Researcher: The target is a bacterial DNA-directed DNA polymerase, possibly just one domain of it: MSGRKIVHVDMDAFFASVEIRDHPSLRGKPVAVAYHGPRSVVTTASYEARAFGVHSALPLRMALQRCPGLIVVEPRMVVYREVSQQIQQVFHTYTDLVEMMSVDEAFLYLTNPL

The starting nanobody, numbered sequentially along its chain, is: QVQLQESGGGLVQAGDSLRLSCAASGRTISDLDMGWFRQAPGKEREFVAASAFVTLYVDSVKGRFTISRNNAKNTVYLQMNSLKPEDTAVYYCVAPEDGFLQGVLEPSGYDYWGQGTQVTVSS

The two are predicted to dock like this:
């Protein structure tokens, strides 16, 4: 335990980052990933949207009130799983000890030198 | 090509907060992975946080430090809460030329470095 360095991976903005990668016209704009519907909540928000107080779990109706220019895109979970696998491959270049807790969170256990 | 300029360092007491800023020029940060390293006296440069396709934090700062961006201002921030004397270091803003998380945890993974800003936390 002593001397091992742990790195936390927060994938909170991950879905929005994927959508912006695939649709460059969204770059620099407030984006939320959410299903459309009266009971929908924001799954994730771009950094620009977060400046308006848009965050995960916020009701989509409230997000649109806080950020009238908000662009809403629907989740593409198959794509997110594929990108998550690519990210895992990069993490394994640093360590064999990678714990994927969920789509949203991972831990890297680094042994000796960083 | 890319120039990074840190600001917001200073002398504070344990338990205090600081927000570091890193203004970028030469490229739009919306296209860049960005990060923070720090170097304490007599130690090697240490990874602190990165804002990339995913957000990464070293365990010692997780829950206390938050990396964020304002793309309109072309600026990256490190909000540092609950500061401890062991957080005393020169903090460097960093960015790679290119890369998808390659070398993100190592100094050699970053092509551009700011001049550094000193953070000193007294007990």
């Amino acid at each position: 335990m002593s001397g091992r360095k742990i790195v936390h991976v927060d994938m909170d903005a991950f879905f929005a980052s994927v959508e912006i990668r695939d649709h460059p016209s969204l770059r620099g704009k407030p984006v939320a990933v959410a299903y459309h519907g009266p009971r929908s909540v924001v799954t994730t928000a771009s950094y620009e949207a977060r400046a308006f107080g848009v965050h995960s779990a916020l009701p989509l109706r409230m997000a649109l009130q806080r950020c009238p220019g908000l662009i809403v895109v629907e989740p593409r979970m198959v794509v997110y799983r594929e990108v998550s696998q690519q990210i895992q491959q990069v993490f394994h270049t640093y360590t064999d000890l990678v714990e994927m807790m969920s789509v949203d969170e991972a831990f890297l256990y680094l042994t000796n030198p960083l | 090509q890319v120039q990074l300029q840190e600001s917001g360092g200073g002398l504070v007491q344990a338990g205090d907060s600081l927000r570091l800023s890193c203004a970028a020029s030469g490229r739009t940060i919306s296209d860049l992975d960005m990060g923070w390293f720090r170097q304490a006296p007599g130690k090697e440069r240490e990874f602190v946080a990165a804002s990339a396709f995913v957000t990464l934090y070293v365990d010692s700062v997780k829950g206390r430090f938050t990396i964020s961006r304002n793309n309109a201002k072309n600026t990256v921030y490190l909000q540092m809460n609950s500061l401890k004397p062991e957080d005393t270091a020169v903090y460097y803003c960093v960015a790679p030329e290119d890369g998808f998380l390659q070398g993100v945890l190592e100094p050699s993974g970053y092509d551009y470095w700011g001049q550094g800003t000193q953070v000193t936390v007294s007990s």

Modeller: Every structure and binding outcome here is a computational prediction, not a measurement.

Researcher: What does F53T/Q102Y/V104A do to the binder?

Modeller: It is predicted to be very harmful, leaving no reliable binding pose. In the parent, the best design so far, Phe53 of CDR2 rests against target Phe14, Ser17, Val18, Arg21 and Val83. Threonine is probably too small for this largely nonpolar patch. The CDR3 substitutions may contribute too: Gln102 grazes target Val90 and Tyr94, and Val104 hydrogen-bonds to Tyr94 through its backbone.

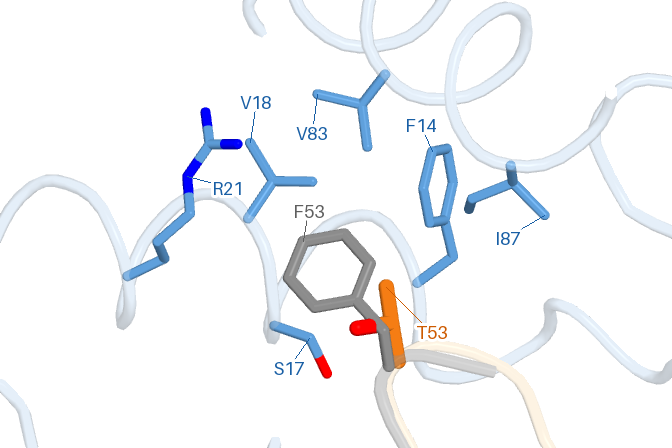
F53T laid onto the parent's pose, with the old side chain gray, the new one orange, and target residues including Phe14, Val18 and Arg21 blue. Dashes in these pictures mark polar contacts in a single prediction; a bond that most other predictions lack is treated as absent in the text.

Researcher: How about V54Q/L101W?

Modeller: The modelled interface deteriorates sharply, and the binder's placement becomes uncertain. The parent's Val54 meets target Val9 and Met11, while its Leu101 meets Ile87 and Phe91. Polar glutamine may suit the first hydrophobic site poorly, and bulky tryptophan may crowd the second.

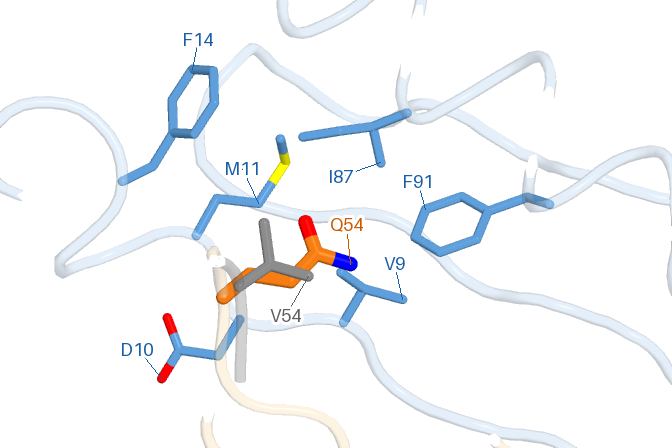
V54Q laid onto the parent's pose, near target Val9, Met11 and Phe14.

Researcher: And Y57I/G103N?

Modeller: This is computed to be strongly unfavorable, with no dependable pose. Both binder positions work through the main chain: Tyr57 pairs with the backbone of target His8, and Gly103 hydrogen-bonds to target Tyr94. Replacing glycine could restrict the shape of CDR3, but the contacts do not single out a cause.

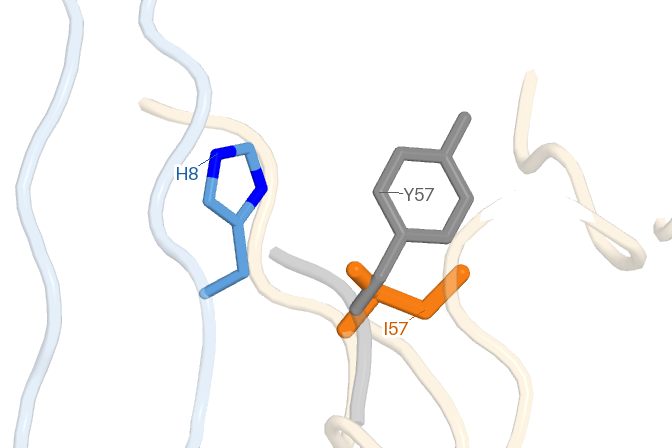
Y57I beside target His8.

Researcher: What happens with F53L/L56M, both in CDR2?

Modeller: Predicted affinity is higher, and this candidate becomes the parent. Binder Leu53 keeps target Ser17, Val18 and Arg21 but gives up Phe14 and Val83. Met56 covers target Val7, Val9 and Phe91, as leucine did. Binder Val54 now reaches Phe14, and framework Phe47 reaches Val7. Exchanging one hydrophobic shape for another may let the neighbors settle closer, though neither substitution can be credited alone.

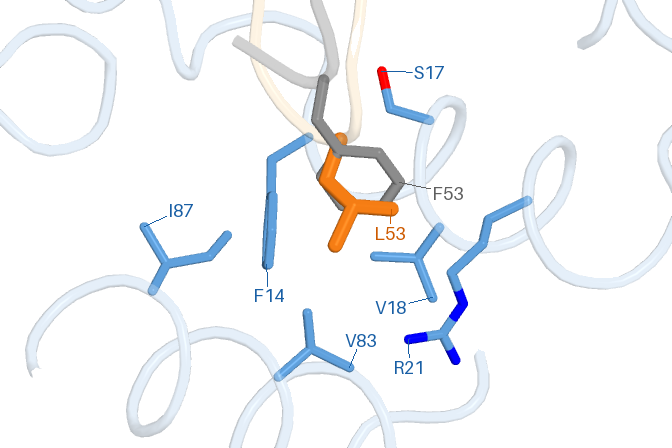
F53L among target Phe14, Ser17, Val18 and Arg21.

Researcher: What comes of Y57F/F100L/E106R?

Modeller: The modelled interface improves, so all three carry forward. Binder Phe57 preserves the backbone pairing with target His8. In CDR3, Leu100 loses phenylalanine's contact with target Gln86, while Arg106 lies against target Tyr94 and Leu114, where glutamate only brushed Tyr94. Binder Asp31 also draws closer to target Arg27. Arginine's longer reach is a plausible source of the gain, but it is not isolated.

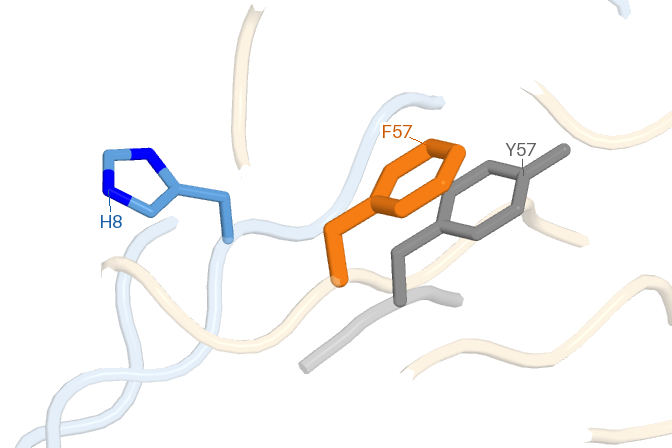
Y57F beside target His8.

Researcher: How does D31F/L53N/L105V fare?

Modeller: Predicted affinity is much lower, and no trustworthy pose emerges. The binder's Asp31, in CDR1, forms a salt bridge with target Arg27 that phenylalanine cannot make. Asparagine puts a polar amide where Leu53 meets target Val18 and Ile87. Valine shortens binder Leu105, which nestles among target Val7, Tyr94, Leu110 and Leu114. Any of these could matter.

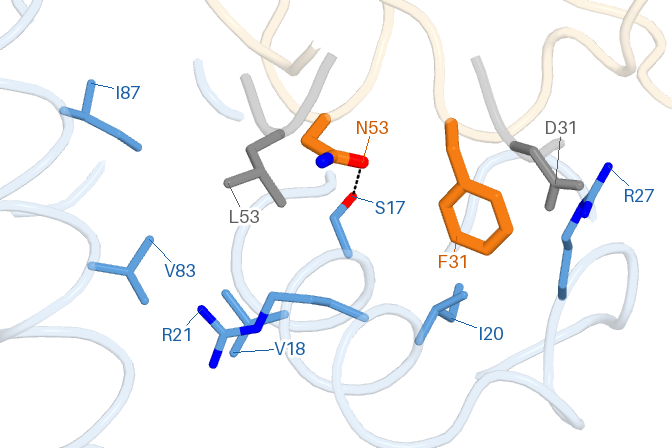
L53N and D31F with target Val18, Arg21, Arg27 and Ile87.

Researcher: And L53M by itself?

Modeller: It is predicted to be harmless, with no real gain, so the parent stays. Binder Met53 keeps target Arg21 and picks up Phe14, but lets go of Ser17, Val18 and Ile87, while binder Val54 loses Phe14. The patch seems to accept different sizeable hydrophobic side chains.

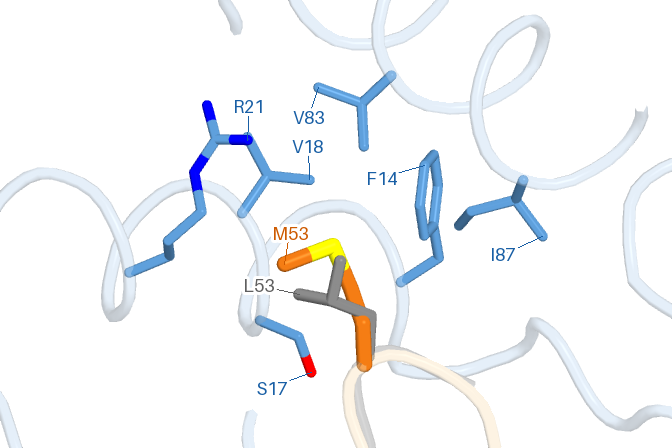
L53M among target Phe14, Val18, Arg21 and Ile87.

Researcher: What about D31L alone?

Modeller: Predicted affinity is about the same, and the parent keeps aspartate. Binder Leu31 has no lasting contact with the target, so the salt bridge to Arg27 disappears, as does Val54's contact with target Phe14. That bridge appears dispensable, which suggests the trouble with D31F/L53N/L105V lies more at binder position 53 or 105.

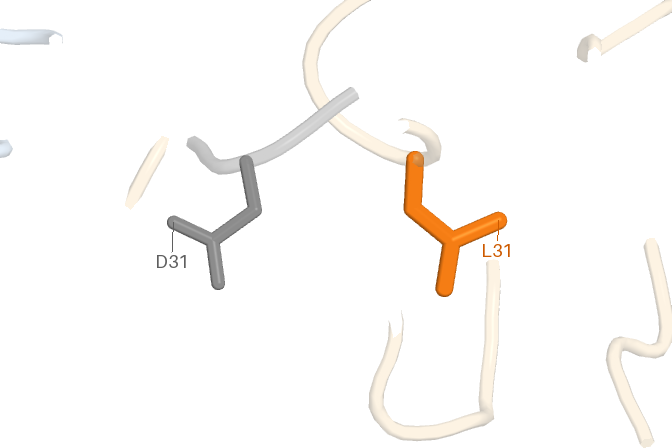
D31L with the old binder laid onto the new pose and no target residue close enough to draw.

Researcher: What is the effect of T55V/L105S/R106K?

Modeller: The combination is computed to be highly unfavorable, and the binder has no well-defined position. The parent's Thr55 pairs with the backbone of target Asp10 and hydrogen-bonds to target Tyr47; valine lacks its hydroxyl. Lysine may not reproduce Arg106's fit against target Tyr94 and Leu114. I most suspect Ser105, too small and polar to fill leucine's hydrophobic site.

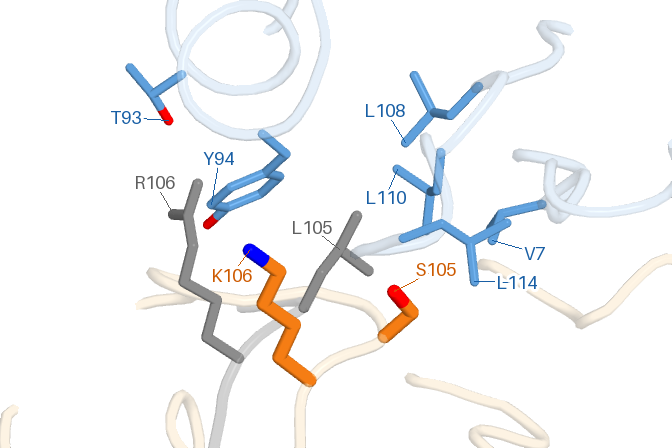
L105S and R106K near target Val7, Tyr94, Leu110 and Leu114.

Researcher: And D31Q/L53A/R106L?

Modeller: The modelled interface deteriorates badly, leaving no credible pose. Alanine removes most of the side chain that binder Leu53 lays against target Ser17, Val18, Arg21 and Ile87, while Leu106 is shorter than the arginine touching target Tyr94 and Leu114. Since binder position 31 tolerates losing its charge, those two are likelier causes.

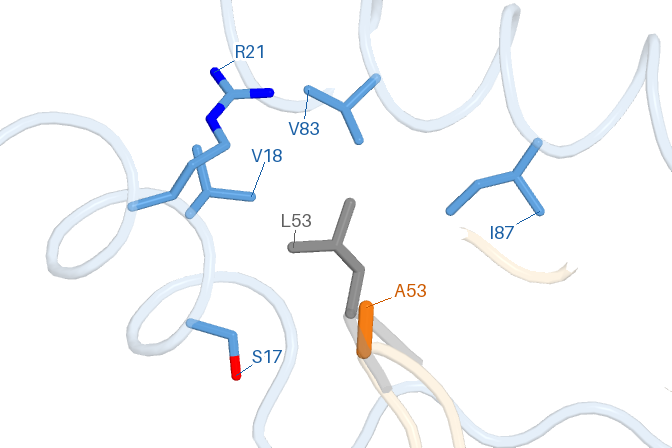
L53A facing target Ser17, Val18, Arg21 and Ile87.

Researcher: Where does F57Y/L101D lead?

Modeller: To much lower predicted affinity and an unresolved pose. Binder Tyr57 pairs with target His8 in earlier parents, so its return is unlikely to be the problem. Asp101 places a charge where leucine touches target Ile87, and burying a carboxylate against a nonpolar surface is usually costly.

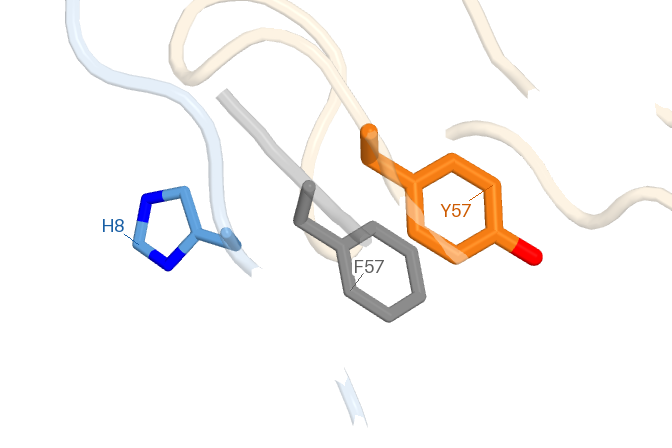
F57Y beside target His8.

Researcher: What about L100Y/G103M/L105N, all in CDR3?

Modeller: They are predicted to be very harmful together, with no reliable complex. The parent's Leu100 has no persistent target contact, but Gly103 and Leu105 both hydrogen-bond to target Tyr94 through their backbones. Methionine could distort that stretch, and asparagine brings polarity to the hydrophobic site by target Val7, Leu110 and Leu114.

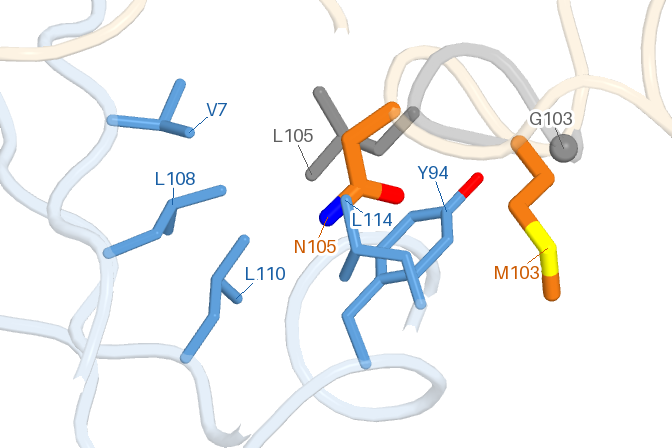
L105N and G103M laid onto the parent's pose, near target Val7, Tyr94 and Leu114.

Researcher: How does T55K/Q102K turn out?

Modeller: It is computed to be favorable and becomes the parent. Binder Lys55 retains the backbone bond with target Asp10 and leans on target Tyr47 instead of hydrogen-bonding to it. Lys102, like glutamine, only skims target Val90 and Tyr94. Binder Leu101 gains target Phe91, while Asp31 sits less snugly against target Arg27. Lysine's long hydrocarbon stem may suit the Tyr47 ring, though the two substitutions cannot be separated.

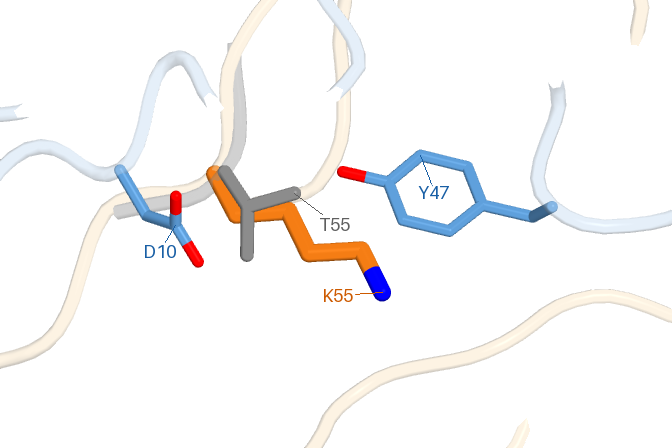
T55K beside target Asp10 and Tyr47.

Researcher: And A52Y/V54S?

Modeller: Predicted affinity is far lower, and the pose is in doubt. The parent's Ala52 makes only glancing contact with target Ser17, and there may be no room for tyrosine. Ser54 removes the nonpolar surface facing target Val9 and Met11. As with Gln54, a polar residue here accompanies a large loss, but again in company.

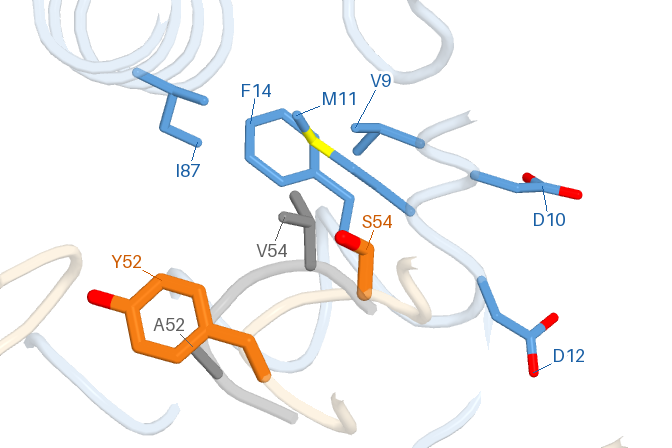
V54S and A52Y near target Val9, Met11 and Phe14.

Researcher: What does L101G/V104A do?

Modeller: The modelled interface deteriorates greatly, though a pose remains. Binder Gly101 loses leucine's contacts with target Ile87 and Phe91 and its backbone bond to Tyr94, merely grazing Val90 and Tyr94. Ala104 keeps its own backbone bond to Tyr94. Elsewhere, binder Met56 loses target Val7, and Arg106 loses a hydrogen bond to the backbone of target Thr93. The pattern points toward Leu101 as an anchor.

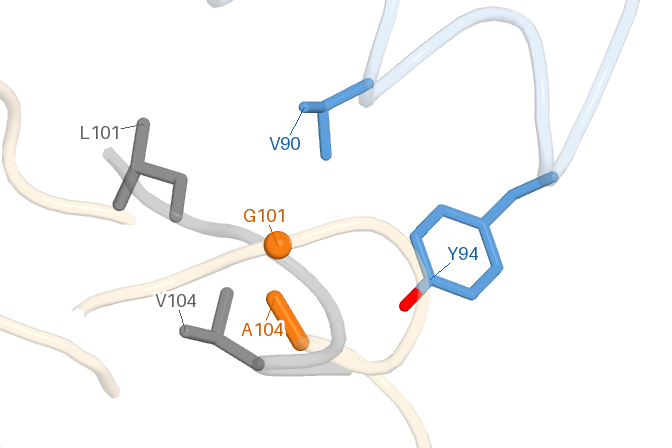
L101G and V104A near target Val90 and Tyr94, with the old binder laid onto the new pose.

Researcher: How about F57A/D59R?

Modeller: It is predicted to be strongly harmful. Binder Ala57 and Arg59 still pair with the backbones of target His8 and Ile6. However, Arg59 loses aspartate's hydrogen bond and side-chain contact with His8, and binder Leu101 loses target Phe91. Backbone pairing alone seems insufficient: the acid at 59, the ring at 57, or both may help hold this segment in place.

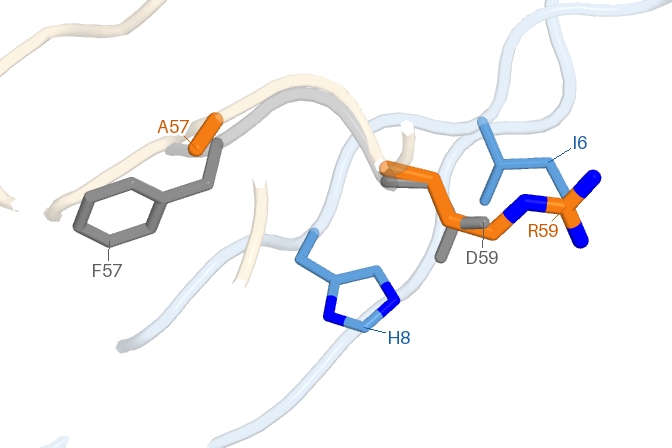
D59R and F57A beside target Ile6 and His8.

Researcher: And P96G?

Modeller: This substitution is predicted to be helpful and is kept. Neither proline nor glycine at this CDR3 position stays in contact with the target. Binder Lys102 now rests on target Val90, while Met56 loses target Phe91 and Arg106 loses its bond to target Thr93. Those shifts do not clearly explain the gain; glycine may free the loop to settle better.

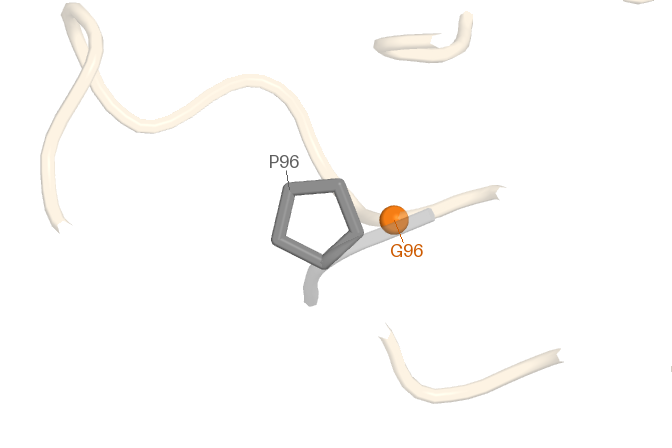
P96G, with no target residue close enough to draw.

Researcher: Which design is best overall?

Modeller: That last candidate, carrying F53L/T55K/L56M/Y57F/P96G/F100L/Q102K/E106R. Its interface is modelled with confidence, and its predicted affinity is much higher than the starting design's.

Its sequence is: QVQLQESGGGLVQAGDSLRLSCAASGRTISDLDMGWFRQAPGKEREFVAASALVKMFVDSVKGRFTISRNNAKNTVYLQMNSLKPEDTAVYYCVAGEDGLLKGVLRPSGYDYWGQGTQVTVSS

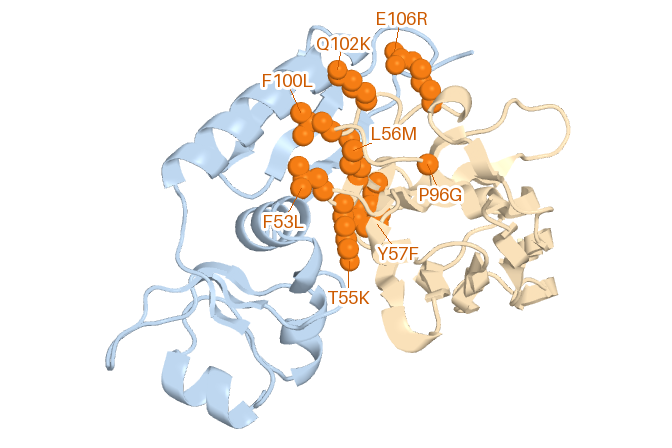
The final complex, with the target pale blue, the binder pale orange, and side chains that differ from the start as orange spheres.

Researcher: What does this target want from a binder?

Modeller: The predictions favor a paired strand supported by hydrophobic anchors. Binder positions 55, 57 and 59 bond to the backbones of target Asp10, His8 and Ile6, with lysine, an aromatic ring and aspartate as the favored side chains. Around them, the models prefer leucine or methionine at 53 for the patch by target Phe14 and Arg21, valine at 54 for Val9 and Met11, and methionine or leucine at 56 for Val7 and Val9.

In CDR3, they favor Leu101 against target Ile87 and Phe91, Leu105 against Val7, Tyr94 and Leu114, and Gly103 within the stretch whose backbone bonds to Tyr94. Glycine at 96 helps, and long basic residues at 102 and 106 accompany predicted gains. The salt bridge to target Arg27 looks optional.

The predictions argue against shrinking binder positions 53, 54, 101 and 105 or making them polar, and against added bulk at 52, 101 or 103. Those warnings come from combined substitutions, so each position's share remains an inference.